# Mutations in a minibinder against MepM/NlpD

The target was a Streptosporangiaceae protein annotated as murein DD-endopeptidase MepM/murein hydrolase activator NlpD, possibly a single domain of it. Its site comprised mostly strands and loops, with a mixture of aromatic, aliphatic and charged side chains.

Target sequence: MIRASLALLLALAPSPEAVTWQWPLTDHGVVRRFLPPPAPWLSGHRGVDLRASPGTAVHAAGPGTIGYADQLAGRGVVTVHHPNGLRTTYLPVLPSVRRGQHVTTGTPLGTLQSLNPPHCPQHCLHWGLLRERRYLDPLLLTGAGLVRLLPHWP

Starting minibinder, 67 residues: QEEEYEFTEEEMEKGFEALFKEAKIDPESREKFRKAFEKESDVIGDEFWAFPPEEQPEIMKELLKKN

A model of the two together, with the target as the first chain:
């Protein structure tokens, strides 16, 4: 746990090659926060759930290449591989993109899939962030242009 | 309070064992899943754990069918 947070190192100097991060939805309502599970098989939350209705457009949170865009057990999944070993995951999404496709921040990835039963009682998008094998809180991305992690995050 | 986390190899194996029991996966299929999970160019590797735990048994069964 020795590396500096991504926000501290990468978001301090905007440039044409700097990653601009945004929410994958226009509605920023968080209905379930990031909660590291105590063990892989126990309850926890490896990303955040954002309020969304079926059919809502889902957008890439940053630039990259589509690593996965298909279904698993009837659930659509899109992943985007970003610079610096970062990867975001979006589910359940009916993809409008394909593996290997290049995207930019805000590129439509697909639409929120209607599941029965729904993933959340009110439907939601699960949005995940990883670096290699490490799960990160994706809300860090939406504050990446600010140094708020230092004064307001313990 | 942690903004990130990573499980050890031992913790991951315990996670697989718990999941195999929940999904009632036979021993031969367990080894098939472990091998497929370790070297996956066409399978969601660590993204499997990003799925909600209640969905993981069905996704595991689907991955076993594809391999």
């Amino acid at each position: 746990m020795i590396r500096a947070s991504l926000a501290l190192l990468l978001a301090l100097a905007p440039s044409p090659e700097a990653v601009t991060w945004q929410w994958p939805l226009t509605d920023h309502g968080v209905v379930r926060r990031f909660l590291p599970p105590p063990a892989p098989w126990l309850s926890g939350h490896r990303g955040v759930d954002l309020r969304a209705s079926p059919g809502t457009a889902v957008h890439a949170a940053g630039p990259g290449t589509i690593g996965y865009a298909d279904q698993l057990a009837g659930r659509g999944v899109v992943t985007v591989h970003h610079p610096n070993g970062l990867r975001t995951t979006y589910l359940p999404v009916l993809p409008s993109v394909r593996r290997g496709q290049h995207v930019t921040t805000g590129t439509p990835l697909g639409t929120l899939q209607s599941l029965n039963p729904p993933h959340c009682p009110q439907h939601c998008l699960h949005w995940g962030l990883l670096r290699e094998r490490r799960y990160l809180d994706p809300l860090l991305l939406t504050g990446a242009g600010l140094v708020r992690l230092l004064p307001h995050w313990p | 309070q942690e903004e990130e986390y990573e499980f050890t190899e031992e913790e991951m194996e315990k996670g697989f064992e718990a999941l195999f029991k929940e999904a009632k996966i036979d021993p031969e299929s367990r080894e098939k899943f472990r091998k497929a999970f370790e070297k996956e160019s066409d399978v969601i590797g660590d993204e499997f754990w990003a799925f909600p735990p209640e969905e993981q048994p069905e996704i595991m069964k689907e991955l076993l069918k594809k391999n």

Nothing was measured in a laboratory: every structure and outcome was a computational prediction. The starting design, which could not be placed reliably on the target, served as the first running best.

## The binder's helices and N-terminal segment

In trial 1, the predicted affinity of the Pro52→Glu variant came out even with the running best. Exchanging a rigid loop residue for a flexible acid left the binder's placement uncertain, and the mutation was dropped.

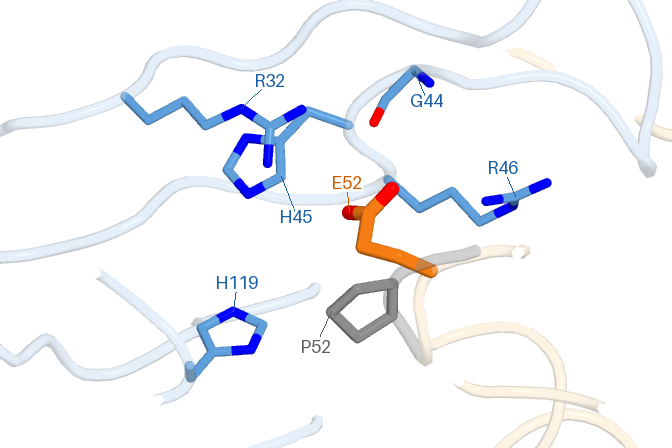
Pro52→Glu with target Arg32, His45, Arg46 and His119; close-ups show the old side chain in gray, the new in orange and target residues in blue. These views use one predicted model apiece and draw its polar contacts as dashes; only those that persist from model to model count as bonds in the text.

Trial 2 considered Ile44→Asp, which neither raised nor lowered the computed affinity. A carboxylate replaced a hydrophobic group in helix 3 without yielding a defined complex, so Ile44 stayed.

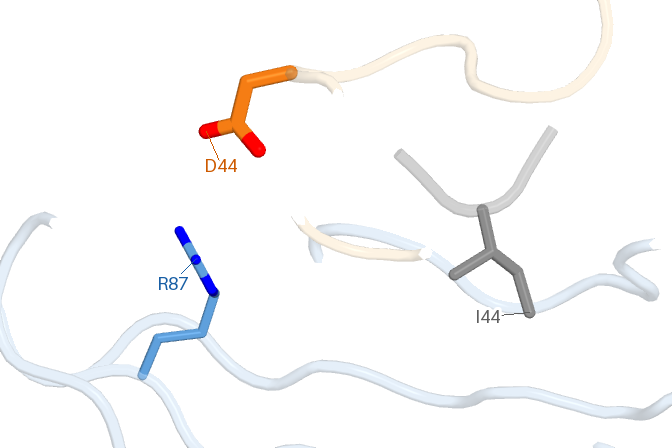
Ile44→Asp with target Arg87, the old binder superimposed on the new pose.

For Leu63→Met in trial 3, the prediction was no real difference. This conservative exchange in helix 4 gave no dependable contacts to interpret and was set aside.

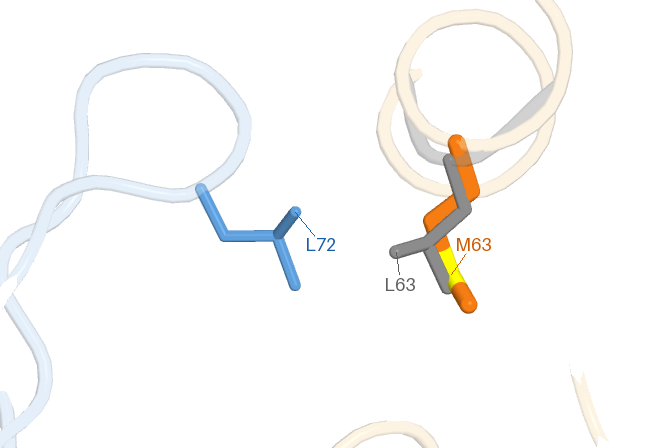
Leu63→Met with target Leu72.

With Glu3→Tyr, Gly15→Tyr and Glu47→Asn in trial 4, modelled binding persisted essentially unchanged. Adding rings to the N-terminal loop and helix 1 while neutralizing an acid in helix 3 did not settle the binder, and none was kept.

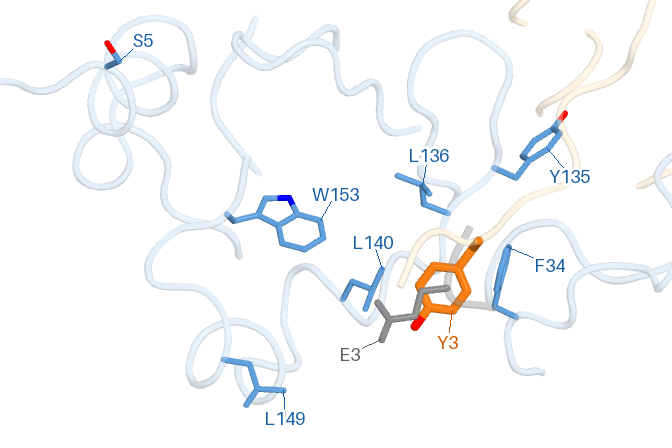
Glu3→Tyr with target residues including Phe34, Tyr135, Leu136 and Leu140.

The prediction for Ile44→Tyr with Glu55→Ala, in trial 5, was unaltered binding. Helix 3 gained a ring and helix 4 lost a charge, but the orientation remained unresolved and both were dropped.

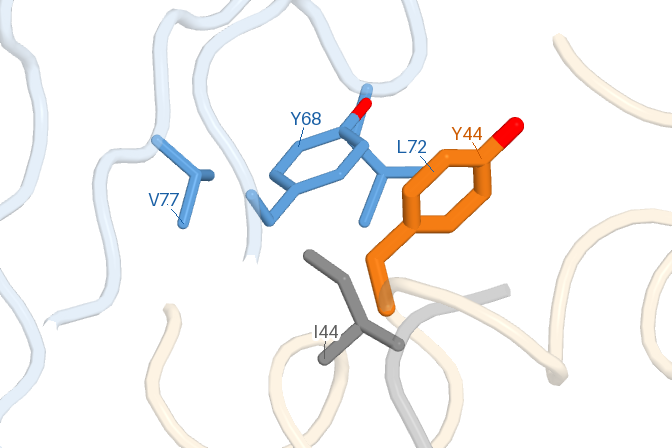
Ile44→Tyr with target Tyr68, Leu72 and Val77.

In trial 6, Glu2→Tyr, Asp42→Trp and Ala50→Trp were expected to leave binding about the same. This variant did have interpretable contacts. In helix 3, Trp50 lay against target Arg75, Leu91, His119 and His126, and Trp42 grazed target Tyr68, while the binder's Tyr2 found no consistent partner. The contacts did not explain the lack of gain, and the mutations were not retained.

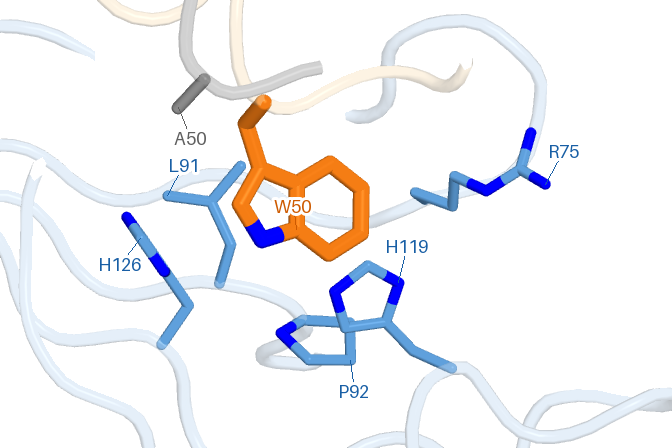
Ala50→Trp with target Arg75, Leu91, His119 and His126, the old binder superimposed on the new pose.

In trial 7, the predicted affinity of the Lys14→Glu, Ile59→Phe variant fell behind the running best. Neither design docked reliably, so the loss could not be traced to the charge reversal in helix 1 or the added bulk in helix 4. Both were discarded.

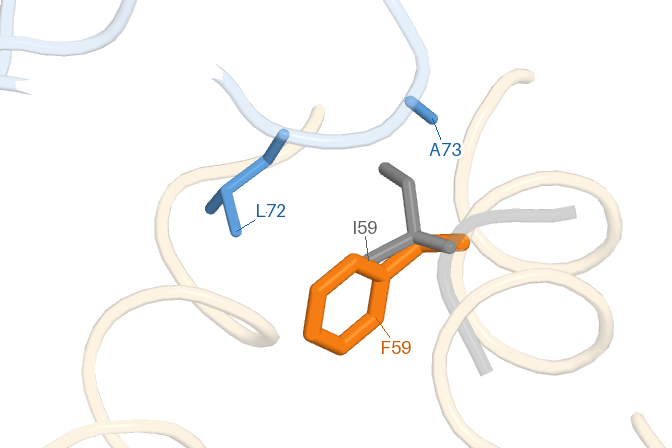
Ile59→Phe with target Leu72 and Ala73.

Trial 8 considered Glu4→Lys, which left the computed affinity about level. This charge reversal in the binder's strand produced no defined interface and was dropped.

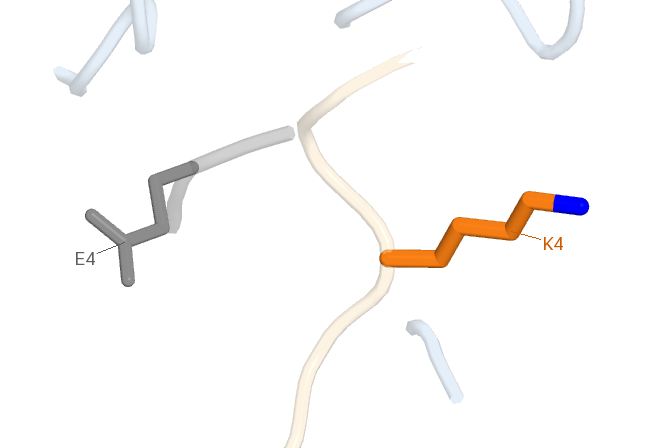
Glu4→Lys, the old binder superimposed on the new pose, with no target residue near enough to draw.

For Glu3→Asp, Phe7→Met and Gly15→Leu in trial 9, the computed call was no difference. Altering the loops flanking the strand, along with helix 1, left the placement doubtful, and none was carried forward.

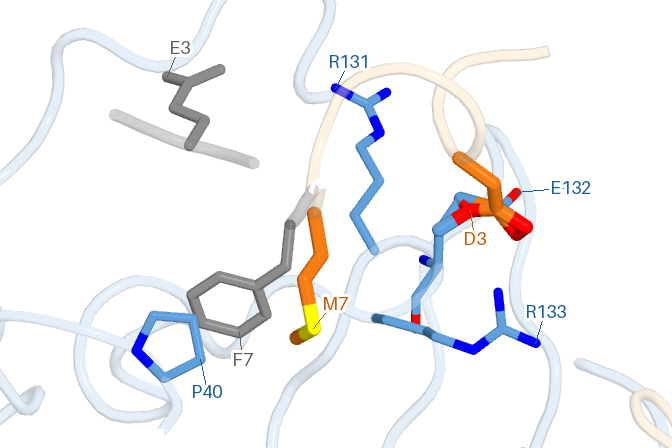
Glu3→Asp and Phe7→Met with target Pro40, Arg131, Glu132 and Arg133, the old binder superimposed on the new pose.

With Glu3→Phe and Phe51→Asn in trial 10, predicted binding deteriorated. One loop gained an aromatic ring and another lost one, but no trustworthy contacts showed which mattered. The starting design remained the running best.

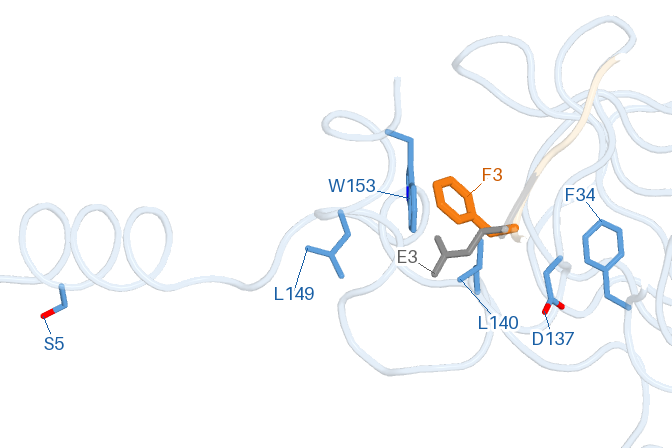
Glu3→Phe with target residues including Phe34, Asp137 and Leu140.

## The surfaces around target Val77 and Arg133

The prediction for Met12→Glu with Glu47→Ala, in trial 11, was improved binding. The binder now adopted a defined position. Its Glu12, in helix 1, formed a salt bridge with target Arg133, and its Ala47, in helix 3, rested on target Val77. A methyl group plausibly suited that nonpolar spot better than glutamate or the asparagine of trial 4, although neither mutation was tested alone. The double variant became the running best.

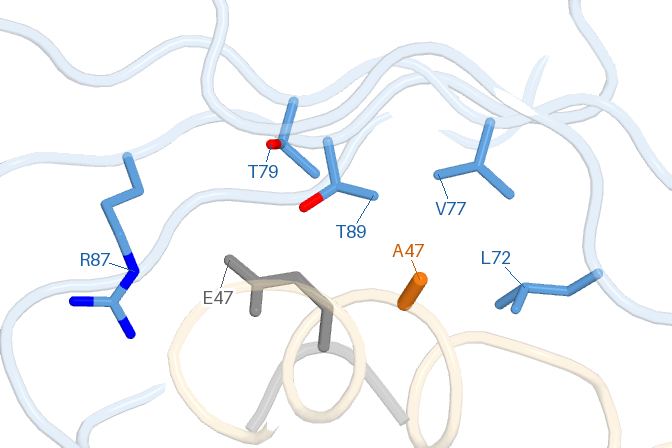
Glu47→Ala with target Leu72, Val77, Thr79, Arg87 and Thr89.

## The binder's strand and target Tyr135

In trial 12, Tyr5→Leu and Glu11→Leu were expected to weaken binding. The strand residue Tyr5 had nestled among target Phe34, Pro36, Pro37 and Tyr135, sharing a backbone hydrogen bond with the last. Leu5 merely brushed target Arg134. In helix 1, Leu11 kept the contact with target Pro40 and added Trp41.

The binder also shifted. Its Asp46 gained hydrogen bonds to target Thr79 and His81, but its Glu3 lost hold of target Asp137 and Leu140. Removing the ring from an aromatic, proline-rich patch may have loosened the strand, though the two mutations were not separated. Both were rejected.

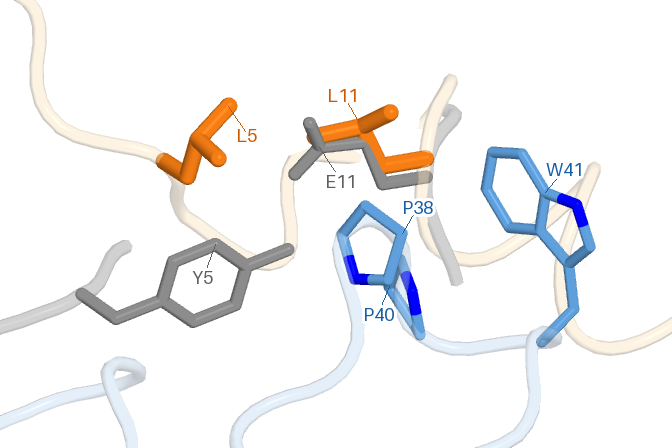
Tyr5→Leu and Glu11→Leu with target Pro38, Pro40 and Trp41, the old binder superimposed on the new pose.

In trial 13, the predicted affinity of the Glu3→Tyr, Phe7→Met, Pro52→Glu variant came out ahead of the running best. Tyr3 preserved the backbone hydrogen bond with target Asp137 and the contact with Leu140. Met7, like phenylalanine, lay against target Pro40 and Tyr135, but added a backbone-to-backbone hydrogen bond with Arg133. Glu52 stayed against target His119 and gained a salt bridge with Arg32, which proline could not form.

Each mutation had appeared without benefit in trial 1, 4 or 9, suggesting that any advantage required an already seated binder. All three were kept, their separate contributions unknown.

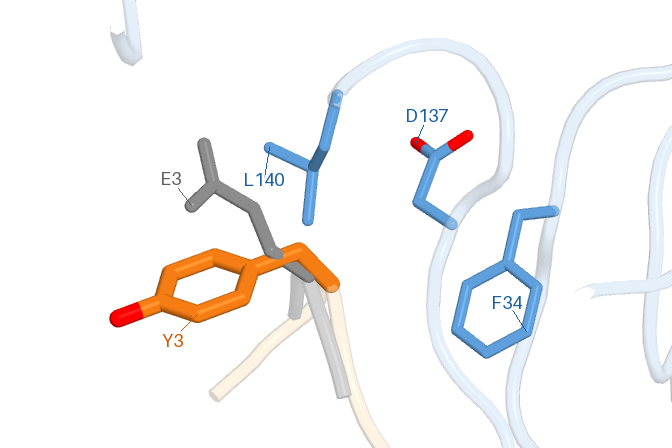
Glu3→Tyr with target Phe34, Asp137 and Leu140.

Trial 14 considered Glu4→Ile with Phe48→Tyr, which lowered the computed affinity sharply. Glu4 had formed a salt bridge with target Arg134 and touched Leu136; Ile4 touched both but could not pair with the charge. The binder's Glu6 also lost contact with target Arg133. In helix 3, Phe48 had only skimmed target Leu72, and Tyr48 had no lasting partner.

The lost salt bridge was a plausible cause, and Glu4→Lys may have been tolerated earlier because that binder had no settled interface. A penalty from the new hydroxyl could not be excluded, and neither mutation was kept.

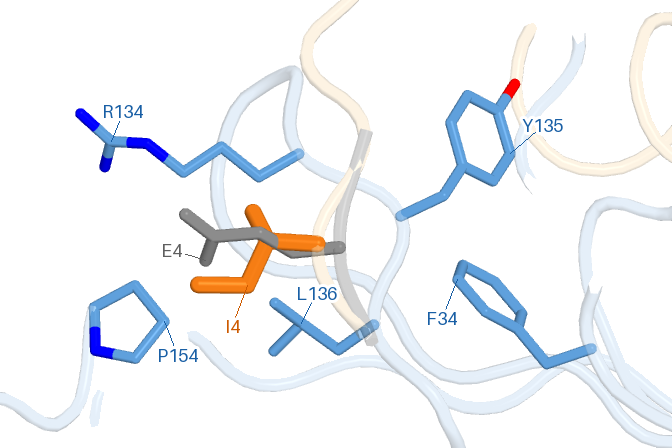
Glu4→Ile with target residues including Arg134, Tyr135 and Leu136.

For Gln1→Phe with Tyr5→Ile in trial 15, the prediction was weaker binding. Phe1 lost the faint contact that Gln1 had made with target Pro36. Ile5 retained the backbone bond with target Tyr135 and reached additional target residues, Phe34, Pro40 and Arg46. However, the binder's Tyr3 came away from target Asp137 and Leu140, and its Glu6 from Arg133. As in trial 12, replacing Tyr5 coincided with the release of binder position 3, which may have outweighed the added packing. The pair was discarded.

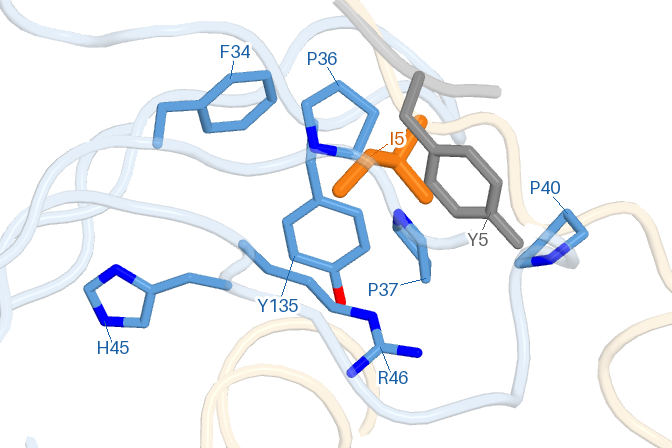
Tyr5→Ile with target residues including Phe34, Pro36, Pro37, Arg46 and Tyr135.

## Helix 3 and target His81 and Arg87

With Val43→Glu in trial 16, predicted binding improved. Valine had touched target Tyr68 and Arg99. The longer glutamate lay along target Gly67, Tyr68, Thr79 and His81 and hydrogen-bonded to the histidine. The binder's Ile44 gained contact with target Leu72 as its Phe51 lost it, and its Asp46 stopped packing against target Arg87. This partly polar surface probably suited a side chain with both reach and a hydrogen-bonding tip. The gain belonged to this single mutation, which was retained.

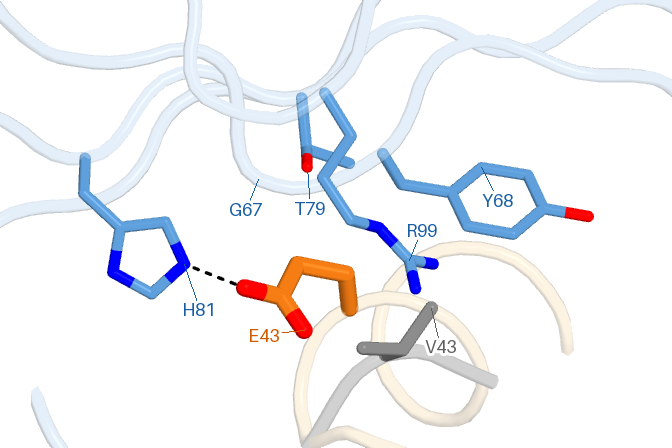
Val43→Glu with target Gly67, Tyr68, Thr79, His81 and Arg99.

The prediction for Ala18→Val with Asp42→Glu, in trial 17, was stronger binding. In helix 1, Val18 met target Trp41 as alanine had, with a larger nonpolar group. Asp42 had lacked a stable partner, whereas Glu42, one methylene longer, lay against target Arg87 and formed a salt bridge with it. The binder's Tyr5 also gained a hydrogen bond to target Arg46, and its Glu55 reached target His119. Either mutation could have contributed, and both were kept.

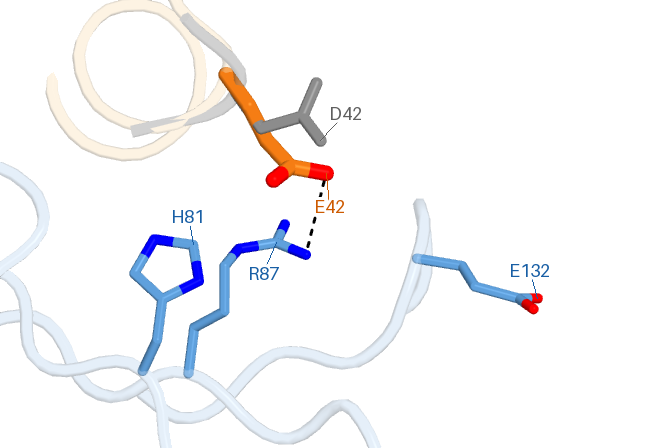
Asp42→Glu with target His81, Arg87 and Glu132.

## The complete interface

The trial 17 design was the best overall, with a confidently modelled interface and far better predicted binding than the start. It carried Glu3→Tyr, Phe7→Met, Met12→Glu, Ala18→Val, Asp42→Glu, Val43→Glu, Glu47→Ala and Pro52→Glu.

Final sequence: QEYEYEMTEEEEEKGFEVLFKEAKIDPESREKFRKAFEKESEEIGDAFWAFEPEEQPEIMKELLKKN

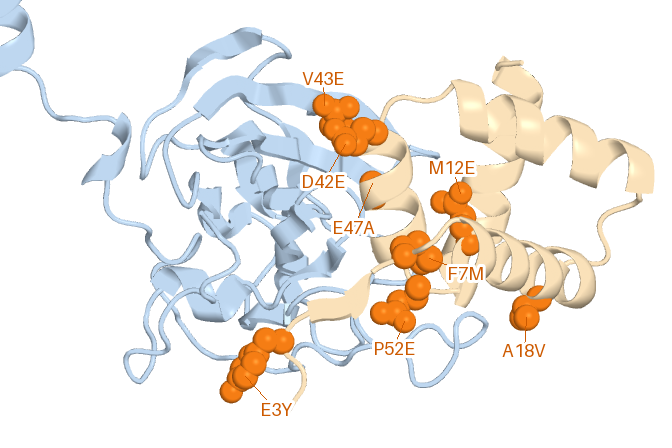
The final complex, with the target in pale blue, the binder in pale orange and side chains that differ from the start as orange spheres.

The predictions favored acidic side chains facing the target's arginines. Binder Glu4 and Glu6 paired with Arg134, Glu12 with Arg133, Glu42 and Asp46 with Arg87, Glu52 with Arg32, and Glu55 and Glu58 with Arg75. Glutamate at binder position 43, hydrogen-bonded to target His81, was the only improvement isolated by a single mutation.

The favored designs also joined the backbone at binder positions 3, 5 and 7 to target Asp137, Tyr135 and Arg133, with Tyr5 in the proline-rich patch. Compact nonpolar residues at binder positions 47 and 18 met target Val77 and Trp41.

On the evidence of combined mutations, the predictions argued against an aliphatic residue at binder position 5, loss of the acid at position 4 in a seated binder, and glutamate at position 47. Added hydrophobic contact did not by itself ensure stronger predicted binding.